# Mutations in a nanobody designed against a CRISPR-associated protein

The target, a CRISPR-associated protein from Bacillota: MERCFLNHTNHPSDRWGKEQMRAASSYGVVEDLPFPAVLPGWTTEQVDALAAAYAARILDREPAAVLCQGESCYVFSLVTRLKAAGIPVLAACSERRVREREDEAGNIIRESQFCFVQFRGY

The starting nanobody, numbered sequentially along its chain: QVQLQESGGGLVQAGGSLRLSCAASGRTDDIYRMGWFRQAPGKEREFVAAVVVVIGLTYNADSVKGRFTISRDNAKNTVSLQMNSLKPEDTAVYYCAADLSGSRDEEEWDYWGQGTQVTVSS

Backbone model:
Amino acid sequence: MERCFLNHTNHPSDRWGKEQMRAASSYGVVEDLPFPAVLPGWTTEQVDALAAAYAARILDREPAAVLCQGESCYVFSLVTRLKAAGIPVLAACSERRVREREDEAGNIIRESQFCFVQFRGY
Amino acid sequence: QVQLQESGGGLVQAGGSLRLSCAASGRTDDIYRMGWFRQAPGKEREFVAAVVVVIGLTYNADSVKGRFTISRDNAKNTVSLQMNSLKPEDTAVYYCAADLSGSRDEEEWDYWGQGTQVTVSS
Repeated sequence: MERCFLNHTNHPSDRWGKEQMRAASSYGVVEDLPFPAVLPGWTTEQVDALAAAYAARILDREPAAVLCQGESCYVFSLVTRLKAAGIPVLAACSERRVREREDEAGNIIRESQFCFVQFRGY
Repeated sequence: QVQLQESGGGLVQAGGSLRLSCAASGRTDDIYRMGWFRQAPGKEREFVAAVVVVIGLTYNADSVKGRFTISRDNAKNTVSLQMNSLKPEDTAVYYCAADLSGSRDEEEWDYWGQGTQVTVSS
């Protein structure tokens, strides 16, 4: 059985930098499971039911680790369920860096960018 | 690739009822939610109702609560919108839409039908 690193975030793995991809690949083959939309008007019970459904789906895949970040109530419920089942669950830790670049017209643009540092366990 | 085909639109008297249907075809296994939006002349497209496929959770815009009911036939990947107590203000083109995941911009779902006209006469 080929183990996977399951990306359960709003950031598709094909857009990750090399450092993040290398870190994730040390756990297994990277697979994306897109993070579900969790609407602010939904109740605690509804969000918990969604987390339970996704937990069951994730457990069936038997991942080596799960990267999970997003809406707080869903994340808490999901992480609690996955950890209880013995699945390592991680968050990506990043730091904000300001950098300058030149656009097509030669203008200098200052922008902030989040740079991956490490995965940290929940 | 998901294709969506609406049916059931038409002309109806105020206070009447109409049932819209939408069939999804193609790669439907990953559909997270299906739903209905509408656009009246001169107005922006607005959300009407949706169902989250995996848990069967339905939710409606406030303007149609108690009058419109969304339902899903899992075996056929079909959603229906039962519209009761119709008002002239419900006149619009109704679009079926599908969202494969929550990782996309919350303002735009992934697939859209061509729309079906609903006209409510006074």

All structures and outcomes here are model predictions, not experimental results.

## CDR1 and CDR2 at the target's P34–W42 loop and helix

For Y32I+R33I, the model predicts severely impaired binding. In the starting design, binder Y32 lies against target P36 and A37 and hydrogen-bonds to the A37 backbone, while binder R33 grazes target A37 and L39. The mutant cannot be placed reliably on the target. Isoleucine's side chain cannot supply that hydrogen bond, but either mutation could be responsible. The starting design remains the parent.

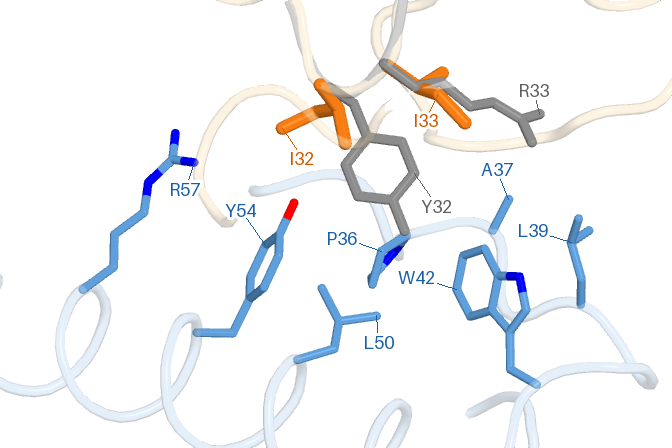
Y32I+R33I is overlaid on the parent's pose, with old side chains gray, new ones orange and target residues, including P36, A37 and L39, blue. Each close-up shows one of several predicted models, with close polar atoms joined by dashes; the text follows the consensus of the predictions, so the two can differ.

With V54I+L100R in place, predicted binding rises. Binder V54 contacts A53 in the target helix, and the larger isoleucine also reaches target Y54. Binder R100 brushes target P34, whereas leucine has no stable contact. Fuller hydrophobic packing on the helix is a plausible cause, though neither mutation is tested alone. This mutant becomes the parent.

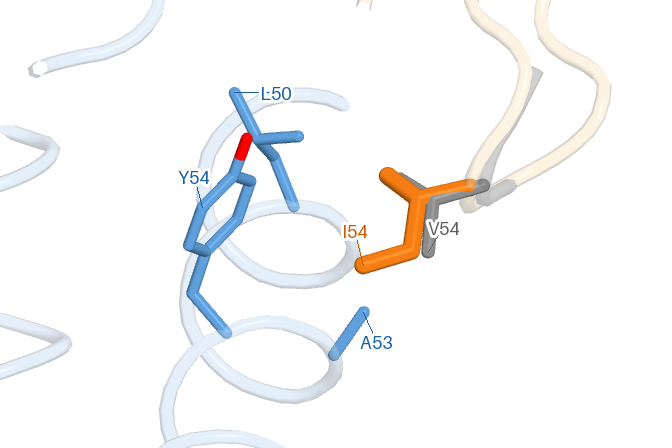
V54I is shown beside target L50, A53 and Y54.

## CDR3 near target P34 and N10, and the CDR2 face

The S101G+D110S mutant is predicted to be an improved binder. In CDR3, S101 rests against target P34, while glycine only skims target P34 and F35. Binder position 110 has no lasting contact in either form. The contacts do not explain the gain, although glycine might ease the backbone geometry beside binder G102. Both mutations are carried forward.

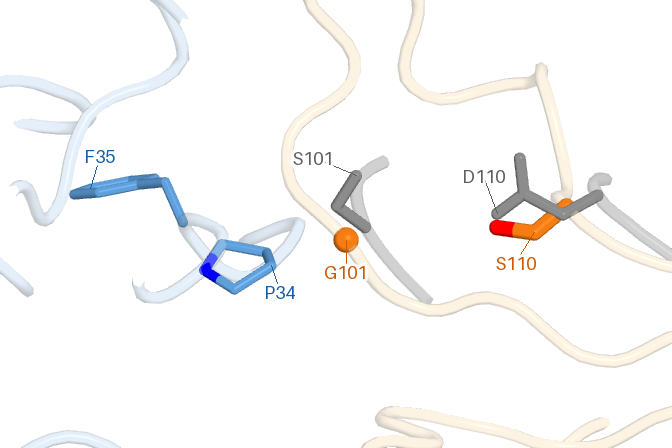
S101G+D110S is shown with target P34 and F35.

Computed affinity for I55W+G101E is sharply down. Tryptophan trades binder I55's contact with target L50 for A49 and A53. Binder E101 meets target P34 and Y54, hydrogen-bonds to that tyrosine and forms a salt bridge with target R57. However, the backbone hydrogen bond between binder G102 and target F35 disappears. The new interactions apparently fail to compensate for those lost, and the parent is kept.

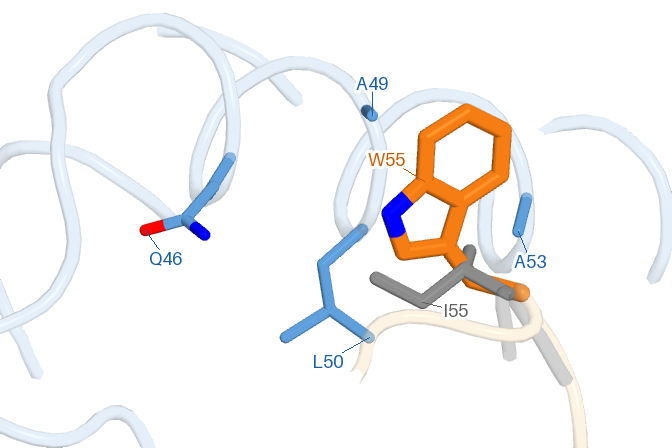
I55W is shown against target Q46, A49, L50 and A53.

The model returns much weaker binding for Y59N+R100V. Binder Y59 in CDR2 covers target L39 and W42, whereas the small, polar asparagine holds no steady contact. Valine at binder position 100 grazes target P34 as arginine does, and binder I55 picks up target A49. Losing the aromatic ring from a hydrophobic patch is the likelier cause.

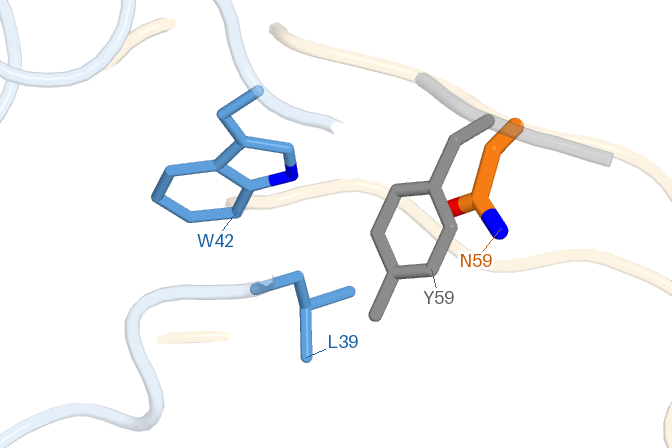
Y59N is shown next to target L39 and W42.

With L57D+R104D, predicted binding falls steeply. In the parent, binder L57 sits against target W42 and Q46, and binder R104 against target N10. The mutant has no dependable pose. A carboxylate would be costly to bury against tryptophan, but the charge reversal at 104 may also contribute.

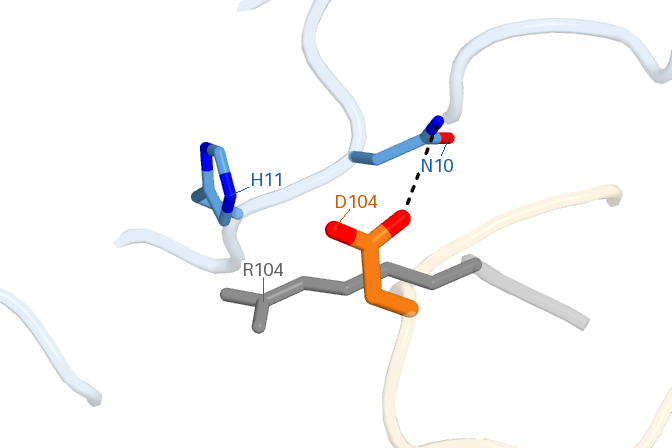
R104D is shown near target N10 and H11.

## The CDRs around target A37, W42 and L50

The Y32K+R100H mutant is modelled as a far poorer binder, with no reliable placement. In the parent, binder Y32 contacts target P36, A37 and Y54 and hydrogen-bonds to the A37 backbone, while binder R100 is peripheral. Lysine's charge probably suits the largely nonpolar site at 32 poorly, though its effect is not isolated.

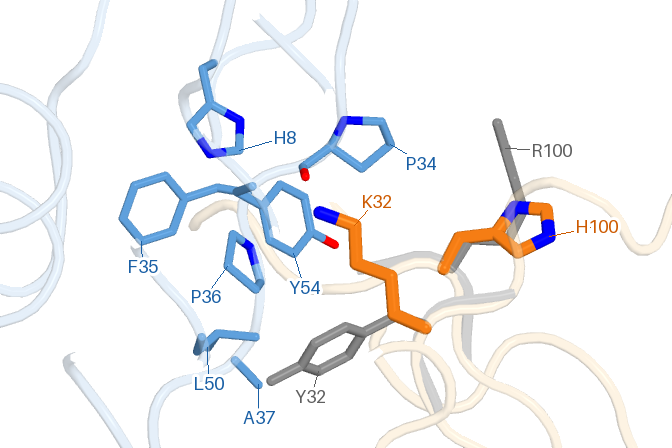
Y32K+R100H is overlaid on the parent's pose near target P34, P36, A37 and Y54.

Predicted affinity for L57S+R104T is far below the parent's. The mutations shorten the binder side chains that meet target W42 and Q46 (position 57) and target N10 (position 104), and no convincing complex emerges. Serine is uncharged yet fares like aspartate, suggesting that position 57 needs hydrophobic bulk, although both mutants also alter 104.

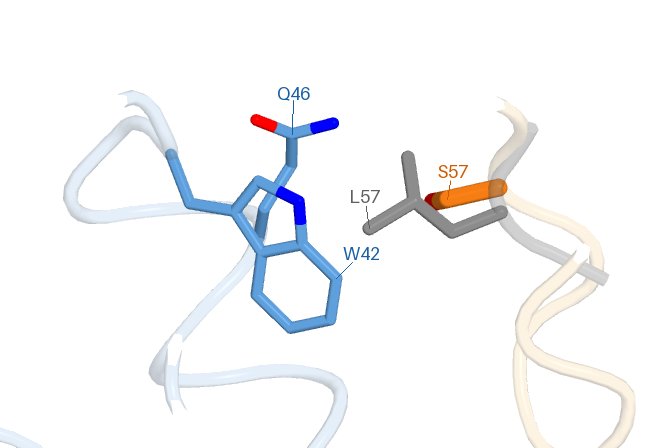
L57S is shown beside target W42 and Q46.

For I55L+R100S, the model gives greatly impaired binding. Binder L55 retains isoleucine's contact with target L50 and adds A49, while binder S100 keeps a glancing contact with target P34. These contacts do not account for the drop. Isoleucine's particular shape may matter against the helix, or serine may alter CDR3.

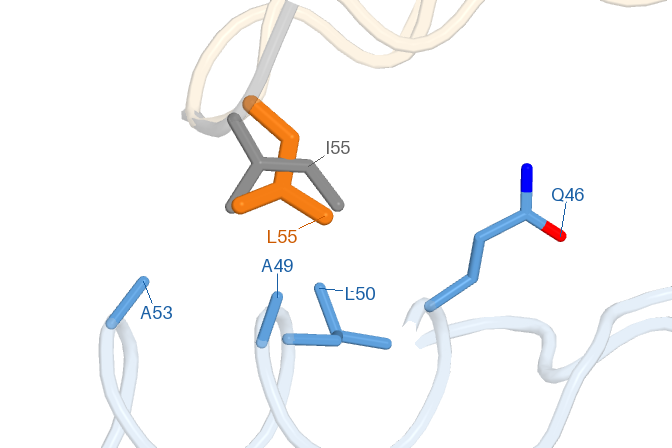
I55L is shown against target Q46, A49, L50 and A53.

With R33K+S103A in place, expected binding drops markedly. Binder K33 keeps arginine's light contact with target A37 but not L39, and binder position 103 shifts its faint contact from target N10 to A37. Binder Y32 also stops packing against target A37, so these conservative mutations may act partly by unsettling a neighbour.

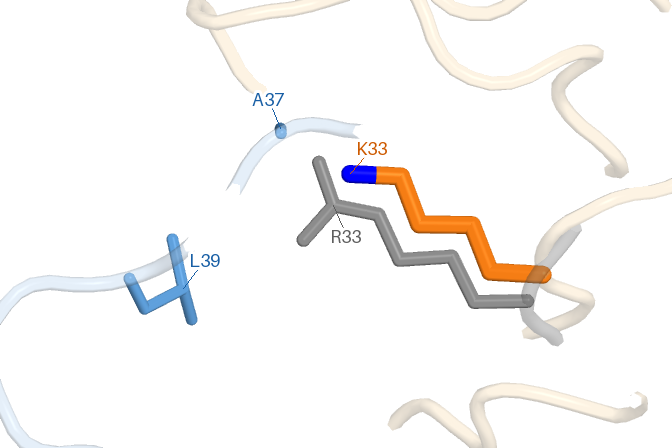
R33K is shown near target A37 and L39.

## CDR3 and CDR1 along the target loops

The prediction for G101D+S103D is a much weaker binder. Binder D101 packs against target P34, which glycine only skims, and binder D103 brushes target A37 as well as N10. No lost contact explains the result. Closely spaced carboxylates may repel each other or be costly to desolvate, and both acidic replacements at 101 accompany large losses.

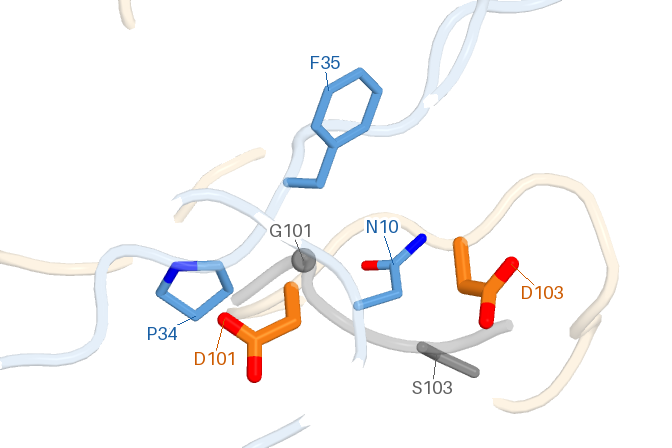
G101D+S103D is shown with target N10, P34 and F35.

Computed affinity for R33I+G102L is heavily reduced, and the mutant's placement is uncertain. In the parent, binder R33 lightly touches target A37 and L39, and binder G102 hydrogen-bonds backbone to backbone with target F35. A leucine side chain could obstruct that close approach. However, every mutant altering R33 also fares badly, so the cause is unresolved.

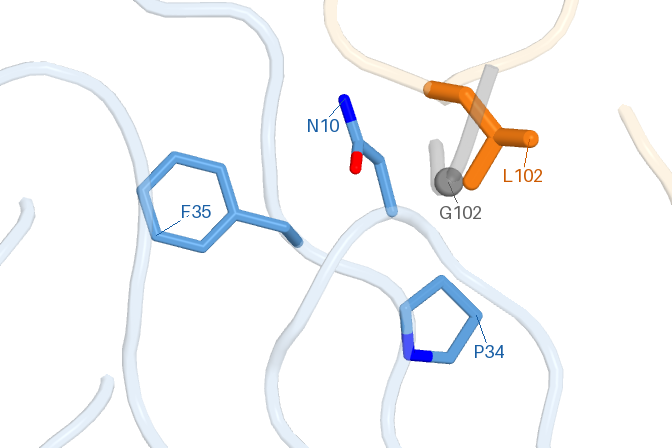
G102L is shown beside target N10, P34 and F35.

The model reports essentially unaltered binding for Y32M+R104S. Binder M32 keeps the packing against target P36 and A37 but gives up target Y54 and the hydrogen bond. Binder S104 loses arginine's contact with target N10. The tyrosine hydrogen bond thus appears dispensable when a flexible, nonpolar side chain fills the site. The parent is retained.

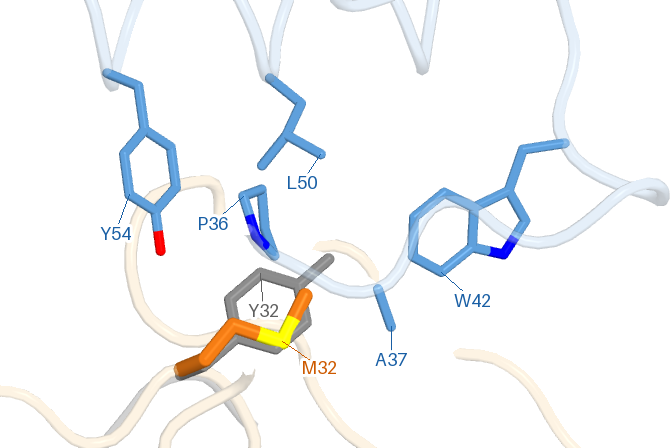
Y32M is shown with target P36, A37 and Y54.

With R100L+R104G, predicted binding stays about level. Binder L100 grazes target P34 as arginine does, and binder G104 replaces side-chain packing against target N10 with a hydrogen bond from its own backbone. Neither arginine seems essential, which points toward position 57 in the earlier losses involving 104. The parent is unchanged.

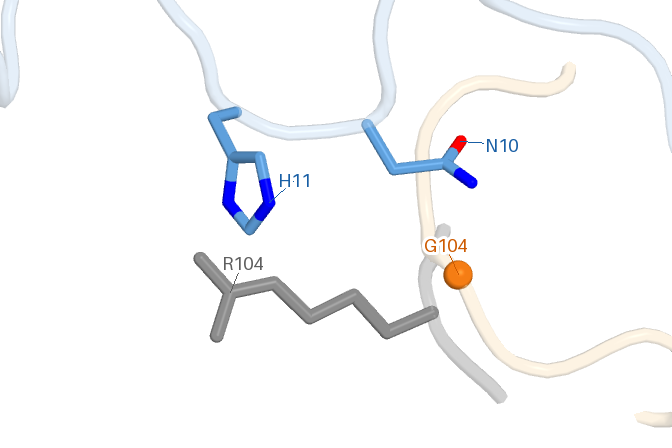
R104G is shown near target N10 and H11.

The D29E+E106L mutant is a better binder by prediction. In CDR3, E106 only skirts target V38, L39 and P40, whereas leucine settles against target A37 and L39. In CDR1, E29 just reaches target R57, where aspartate has no stable contact. Matching a hydrophobic side chain to a nonpolar loop probably helps, though the mutations are not separated. Both are kept.

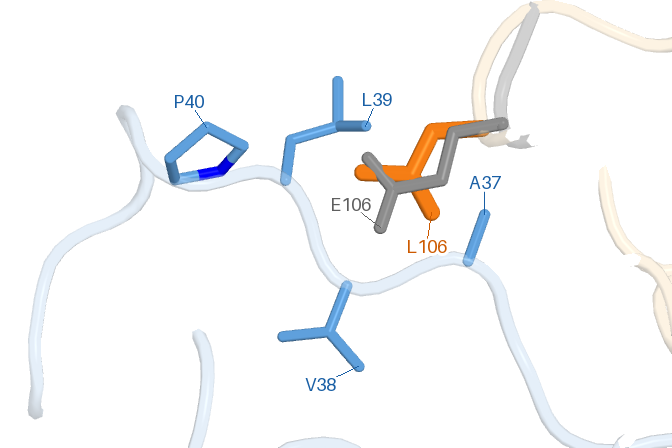
E106L is shown against target A37, V38, L39 and P40.

## The whole interface

The best design is D29E+V54I+L100R+S101G+E106L+D110S. It is predicted to bind far better than the starting design, with a confidently modelled interface.

Its sequence: QVQLQESGGGLVQAGGSLRLSCAASGRTEDIYRMGWFRQAPGKEREFVAAVVVIIGLTYNADSVKGRFTISRDNAKNTVSLQMNSLKPEDTAVYYCAADRGGSRDLEEWSYWGQGTQVTVSS

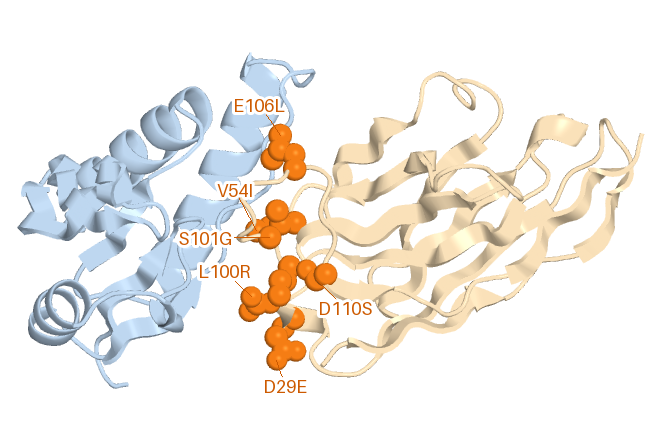
The final complex is shown with the target pale blue, the binder pale orange and side chains that differ from the start as orange spheres.

The predictions favor a binder that covers the target's P34–W42 loop and adjoining helix with well-fitted nonpolar side chains. In CDR2, that means isoleucines at 54 and 55 against the helix, with V52, L57 and aromatic Y59 around target W42. Binder position 32 accepts tyrosine or methionine against target P36 and A37, and the neighbouring R33 is best retained. In CDR3, the favored pattern is glycine at 101 and 102, with the backbone bond to target F35 intact, S103 hydrogen-bonding through its backbone to target N10, and leucine at 106 against target A37 and L39. Binder positions 100 and 104 tolerate some substitution.

Because all mutations come in pairs, these preferences are inferences. On the binder, the predictions disfavor small polar or charged residues at 57 and 59, tryptophan or leucine at 55, isoleucine or lysine at 32, acids at 101 and 103, and bulk at 102.